The target is the phosphocarrier protein HPr from Eubacteriales.

Target sequence: MLTNNFVITCAVGLHARPASVLVSIAETFKSDIIIRFKEKEVPAKSLIGVMTLGAETGESIEISVTGEDQEKAMERMVLFFEKELQEL

Starting minibinder: SRLERIAAGLDPEEVADALHEYGNHLLDRLFDAMERGAPEAEIEALIARVDAVLRALKDVAAKNPNDPRVQRKVARATDNMVGRYDNHLRRFNQ

Co-folded model of the target and the binder:
């Protein structure tokens, strides 16, 4: 299991469009990808779940990745949250 | 499963329409459960079922890449369902 924290950099927060992009990325991996925010925990492969988190700009989320491709999945999550999300 | 029965014997446009109708039914149940303060397990189970419909819609579009009617129906169904959920979150969270 690999764990990392990311700040939400998208001006609109982790809403429908950024959430949809994240889910599409997460679905390409076999690993279980879990997002935690405050007292909530959702699969990154659940579009409705990710939207439900309510993570806004400047807030921090925790990503946990477990599986055979967990290293590649976490690398991809780093790229998304640190580079791509701010452009959405 | 219900999703498998929906797909059986229908053309792709009919499948997308049936998935959209079923997805809206699940959303109605999810919103009712959220408003009455149902247990988290019930809410999570309904969310998982709505997600399954959204994935099934995506699969219909993926299996029919050259059919613009199917592409349009799936896109509209997906946008409608996501929009309904987003609107509910705004009202529920005030």
């Amino acid at each position: 299991m690999l764990t990392n924290n990311f700040v939400i950099t998208c001006a609109v927060g982790l809403h429908a469009r950024p959430a949809s992009v994240l889910v599409s990325i997460a679905e390409t991996f076999k690993s279980d990808i879990i997002i935690r925010f405050k007292e909530k925990e959702v699969p990154a492969k659940s579009l409705i779940g990710v939207m439900t988190l309510g993570a806004e700009t400047g807030e921090s989320i925790e990503i946990s990745v477990t599986g055979e491709d967990q290293e590649k999945a976490m690398e991809r999550m780093v790229l998304f949250f640190e580079k791509e999300l701010q452009e959405l | 499963s219900r999703l498998e029965r929906i797909a059986a014997g229908l053309d792709p446009e009919e499948v997308a329409d049936a998935l959209h109708e079923y997805g809206n039914h699940l959303l109605d149940r999810l919103f009712d459960a959220m408003e009455r303060g149902a247990p988290e397990a019930e809410i999570e189970a309904l969310i998982a079922r709505v997600d399954a419909v959204l994935r099934a819609l995506k699969d219909v579009a993926a299996k029919n890449p050259n059919d613009p009617r199917v592409q349009r129906k799936v896109a509209r169904a997906t946008d409608n369902m996501v929009g309904r959920y987003d609107n509910h979150l705004r009202r529920f969270n005030q």

All structures and effects described here are computed predictions, and none was verified by measurement.

## Variant 1: position 85

Phenylalanine in place of the binder's Tyr85 was predicted to roughly preserve affinity. On helix 4, the tyrosine had packed against target Ile48 and Met51 and hydrogen-bonded to Thr52. Phenylalanine lost that bond but touched all three, suggesting the hydroxyl was dispensable. The starting design remained the parent sequence.

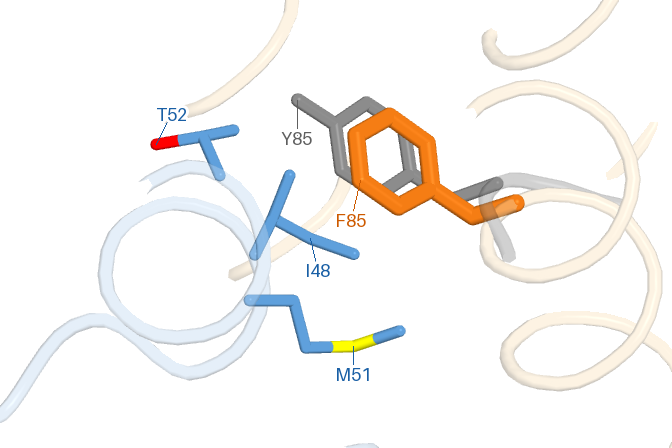
Phenylalanine (orange) in place of Tyr85 (gray), with target Ile48, Met51 and Thr52 in blue. These views use one predicted model apiece and draw its polar contacts as dashes; the description keeps to bonds found in a majority of the models.

## Variant 2: positions 58 and 67

With valine in place of Lys58 and serine in place of Asp67, modelled binding strengthened greatly. Position 58, on helix 3, traded a salt bridge to target Glu27 for packing against Ala16 and Ser20; loop position 67 had no lasting contact either way.

The binder shifted: its Asp51 and Leu54 gained packing against target Leu47, and its Arg55 took over Glu27. Its Ile47 and Asp51 lost packing against target Ile48, as did its Tyr85 against Met51. Valine seems the likelier cause, though neither mutation was tested alone. Both were carried forward.

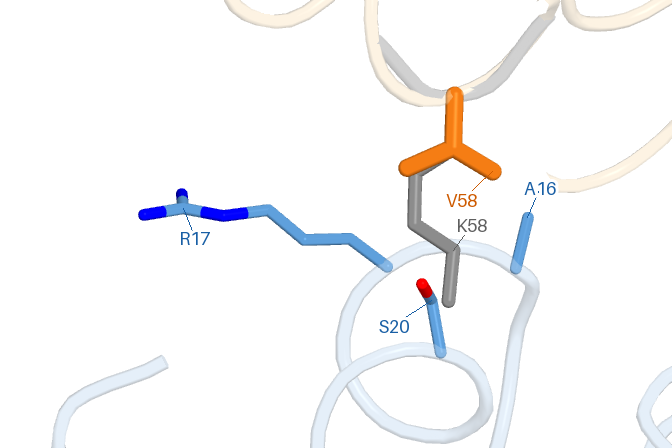
Valine in place of Lys58 near target Ala16, Arg17 and Ser20, with the old binder laid onto the new pose.

## Variant 3: positions 41 and 58

Per the model, aspartate in place of Ala41 with glutamate in place of Val58 severely impaired recognition. No reliable pose emerged. Ala41 had made no steady contact, so suspicion falls on the charge introduced beside target Ala16 and Ser20, though either mutation could have contributed.

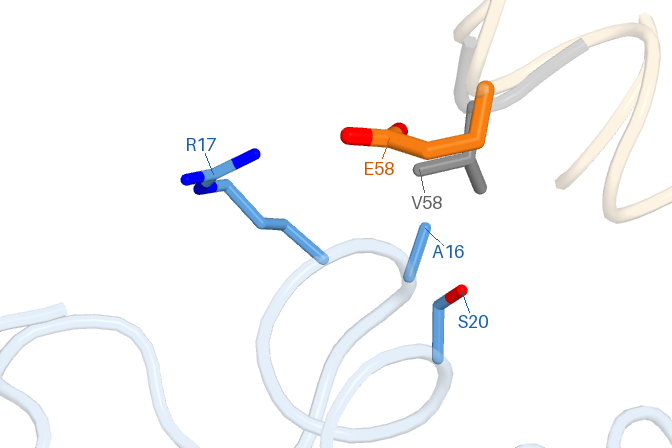
Glutamate in place of Val58, near target Ala16, Arg17 and Ser20.

## Variant 4: positions 58 and 82

For threonine in place of Val58 and methionine in place of Val82, the predicted change in binding was a large decrease, with no dependable pose. Threonine put a hydroxyl where valine had met target Ala16 and Ser20, while methionine lengthened a helix 4 side chain already against target Met51. Either could have spoiled the fit.

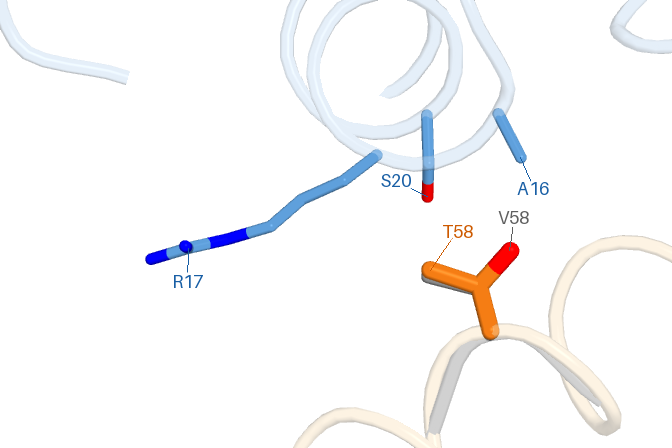
Threonine in place of Val58, overlaid on the earlier pose, near target Ala16, Arg17 and Ser20.

## Variant 5: positions 78 and 86

Carrying serine in place of Thr78 and tyrosine in place of Asp86, the binder was expected to hold far more weakly than the parent sequence. Its placement became uncertain. Thr78 had only grazed target Ala16 and Met51, whereas Asp86 had paired with target Lys40 and touched Thr52. Exchanging that charge for a bulky ring is a plausible, but not isolated, cause.

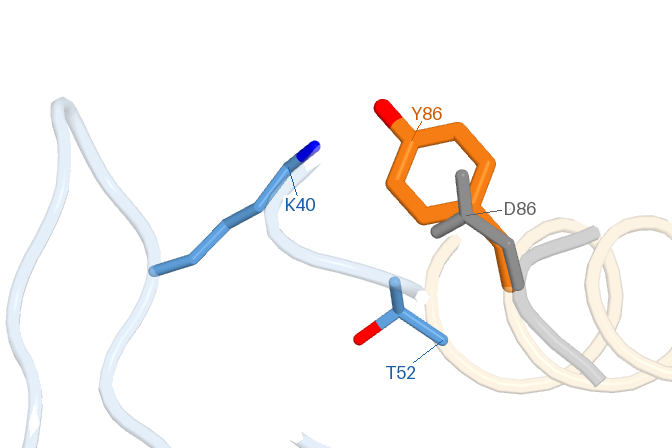
Tyrosine in place of Asp86, near target Lys40 and Thr52.

## Variant 6: position 58

Glutamine in place of Val58 sent predicted binding sharply downward. It merely brushed target Ala16, Arg17 and Ser20, and new packing of binder Thr78 against target Met51 did not compensate. This patch appears to prefer a compact nonpolar group to a flexible polar one.

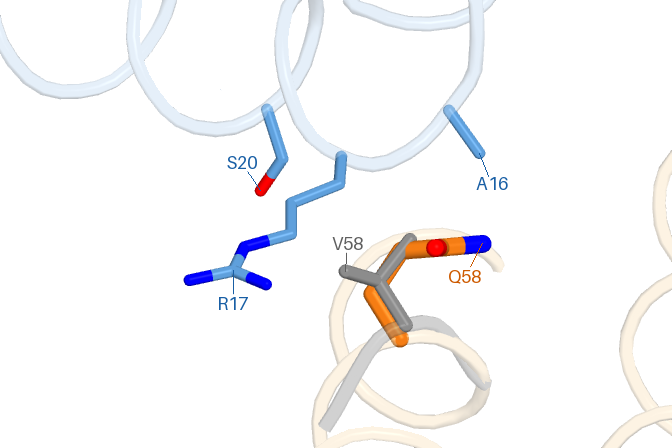
Glutamine in place of Val58, near target Ala16, Arg17 and Ser20.

## Variant 7: position 82

Phenylalanine in place of Val82 was predicted to lower affinity greatly. Valine had rested against target Met51, and the variant found no convincing pose. There was probably too little room for a ring.

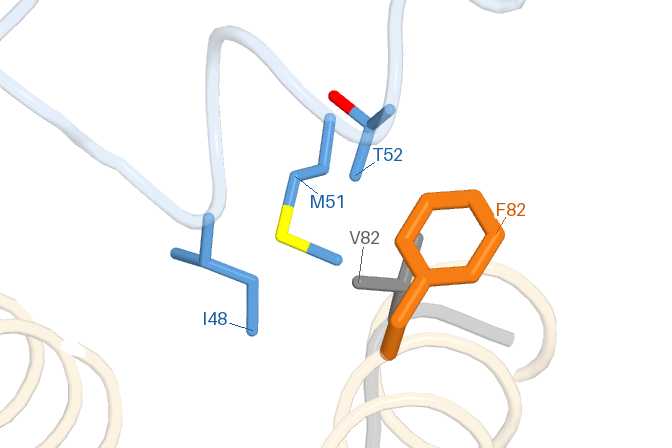
Phenylalanine in place of Val82, near target Ile48, Met51 and Thr52.

## Variant 8: position 10

When proline was put in place of Leu10, modelled binding strengthened. Neither residue made steady contact from this binder loop, so the contacts do not explain the gain. Proline may have stiffened the loop, and it joined the parent sequence.

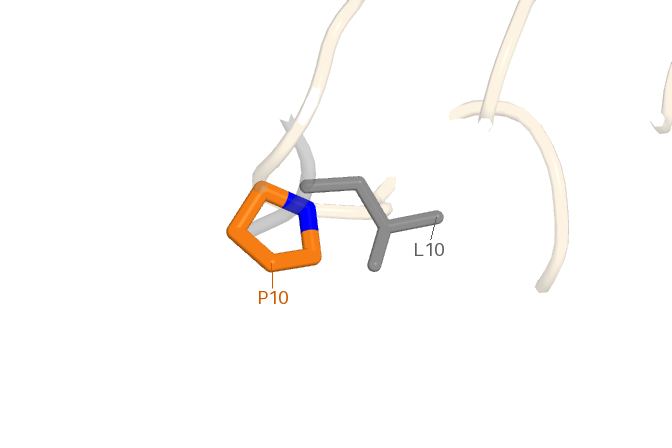
Proline in place of Leu10, with no target residue close enough to draw.

## Variant 9: position 50

According to the model, threonine in place of Val50 probably impaired recognition. Valine had packed against target Ile48 from helix 3, and threonine scarcely touched it. Since the two are similar in shape, polarity beside a hydrocarbon side chain is the likely cost.

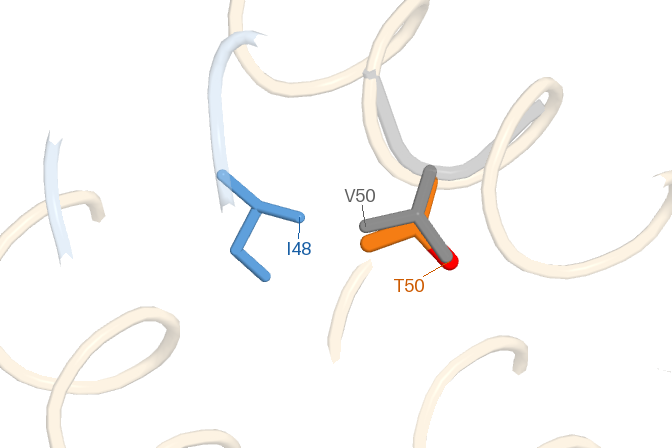
Threonine in place of Val50, near target Ile48.

## Variant 10: position 51

The computed effect of isoleucine in place of Asp51 was a large decrease in binding, leaving no trustworthy pose. Aspartate had lain against target Ser46 and Leu47, hydrogen-bonding to Ser46 and the backbone of Leu47 and Ile48. A carboxylate suits the exposed amides at the start of a helix, and isoleucine presumably left them unsatisfied.

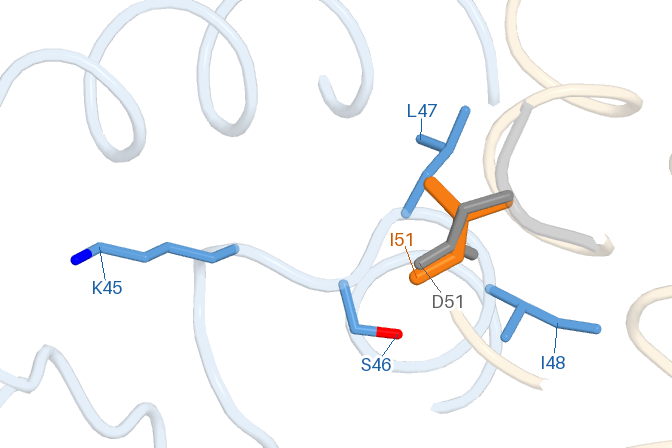
Isoleucine in place of Asp51, overlaid on the earlier pose, near target Lys45, Ser46, Leu47 and Ile48.

## Variant 11: position 85

With methionine in place of Tyr85, the binder's predicted interaction was far weaker than that of the parent sequence. Tyrosine had leaned on target Ile48 and Thr52; the variant could not be placed confidently. Given the earlier tolerance of phenylalanine, the aromatic ring seems to be what mattered.

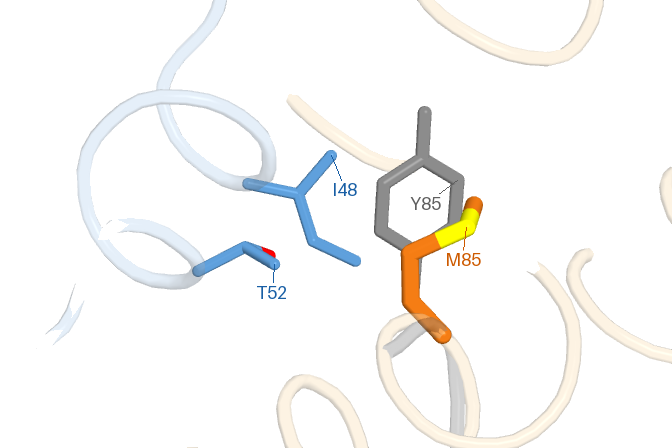
Methionine in place of Tyr85, overlaid on the earlier pose, near target Ile48 and Thr52.

## Variant 12: position 50

Leucine in place of Val50 moved predicted binding downward. Steady contact with target Ile48 disappeared even though the side chain stayed nonpolar. Together with threonine, this suggests that both valine's shape and its hydrophobicity counted.

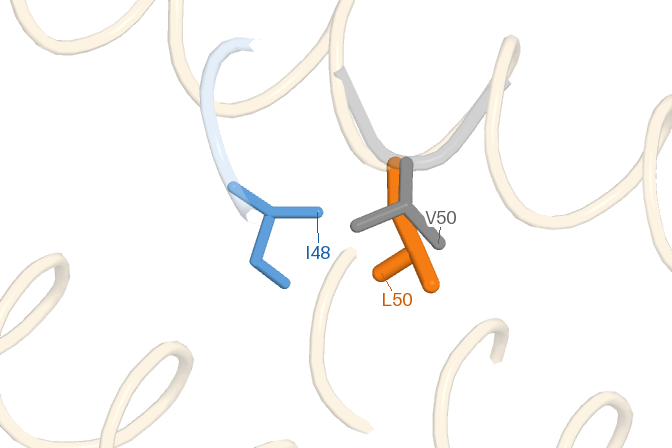
Leucine in place of Val50, near target Ile48.

## Variant 13: positions 55 and 86

Lysine in place of Arg55 with glutamine in place of Asp86 was predicted to lower affinity. Lysine kept the salt bridge to target Glu27. Glutamine still touched target Thr52 and gained a hydrogen bond to its backbone, but lost the bridge to Lys40. That loss may explain the result, though lysine could share the blame.

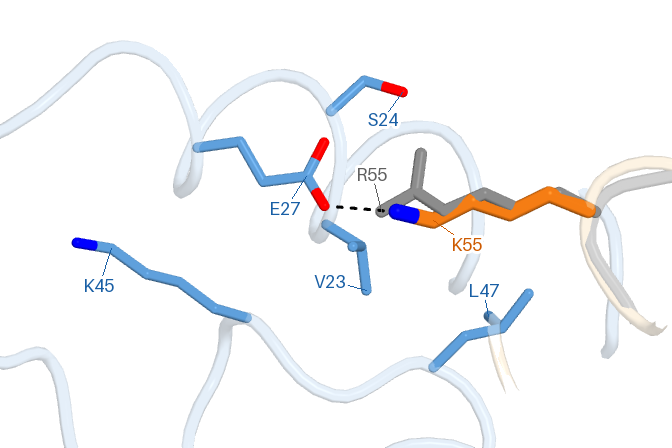
Lysine in place of Arg55, near target Val23, Ser24, Glu27, Lys45 and Leu47.

## Variant 14: position 58

With serine in place of Val58, modelled binding weakened greatly. Packing against target Ala16 and Ser20 vanished and the binder shifted. Its Ile47 and Asp51 regained packing against target Ile48, and its Val82 against Ala16. Meanwhile its Asp51 stopped packing against target Leu47, and its Val82 and Tyr85 left Thr52. This partial return to the starting contacts suggests valine had anchored the newer pose.

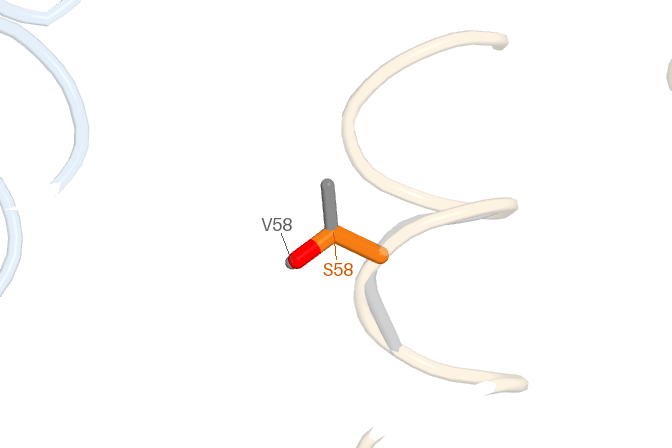
Serine in place of Val58, with the old binder laid onto the new pose and no target residue close enough to draw.

## Variant 15: positions 55 and 82

Per the model, lysine in place of Arg55 with methionine in place of Val82 severely impaired recognition. Lysine kept target Glu27 and added packing against Leu47, while methionine retained valine's contacts with target Met51 and Thr52. These contacts do not explain the drop, although every variant that enlarged position 82 fared badly.

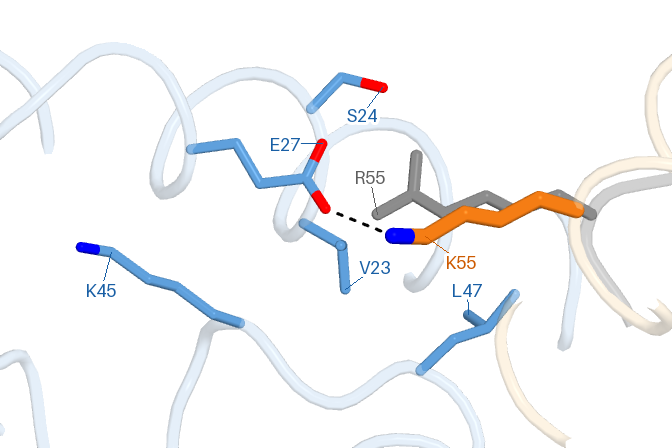
Lysine in place of Arg55, with target Val23, Ser24, Glu27, Lys45 and Leu47 alongside.

## Variant 16: position 55

For methionine in place of Arg55, the predicted change in binding was an increase. This helix 3 position exchanged its salt bridge to target Glu27 for packing against Ser20 and Leu47, while binder Val82 lost touch with target Thr52. Covering nonpolar surface was apparently worth more than the charge pair, and methionine was kept.

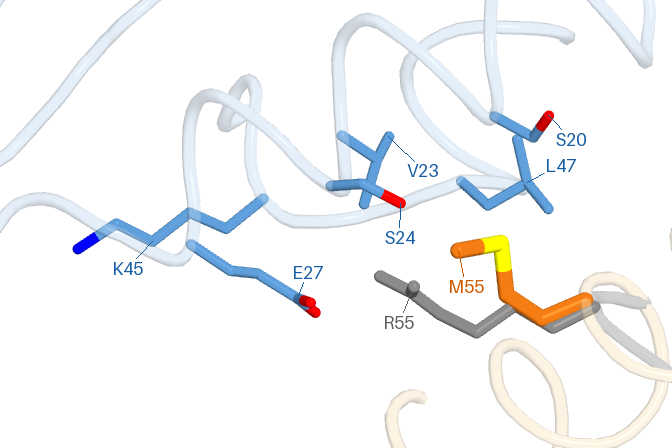
Methionine in place of Arg55, near target residues including Ser20, Glu27 and Leu47.

## What the target favors

The best design carried Pro10, Met55, Val58 and Ser67. It had a confidently modelled interface and was predicted to bind far better than the starting design.

Final sequence: SRLERIAAGPDPEEVADALHEYGNHLLDRLFDAMERGAPEAEIEALIARVDAVLMALVDVAAKNPNSPRVQRKVARATDNMVGRYDNHLRRFNQ

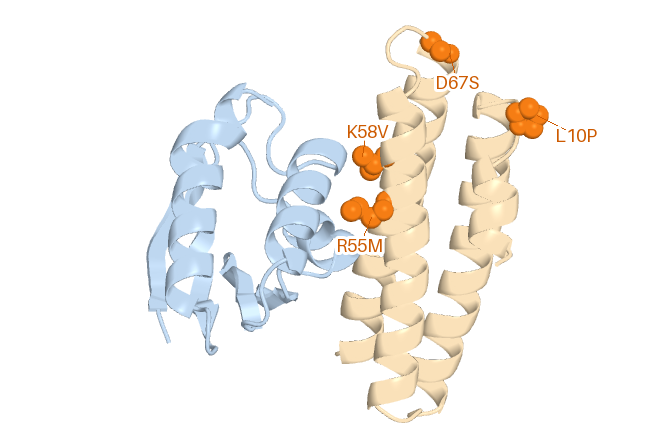
The final complex, with the target pale blue, the binder pale orange and the mutated side chains as orange spheres.

The predictions favor a largely nonpolar face on binder helices 3 and 4, with two aspartates: Asp51 hydrogen-bonding to target Ser46 and the adjoining backbone and, less certainly, Asp86 pairing with target Lys40. Around them, they favor Val58 against target Ala16 and Ser20, Met55 against Ser20 and Leu47, a small Val82 against Met51, and an aromatic ring at 85 against Ile48 and Thr52. Binder Leu54, never varied, covered target Leu47 and Ile48, and position 50 did best as valine. They disfavor polar or charged residues at binder position 58, extra bulk at 50 or 82, polarity at 50, and loss of the carboxylate at 51 or the ring at 85.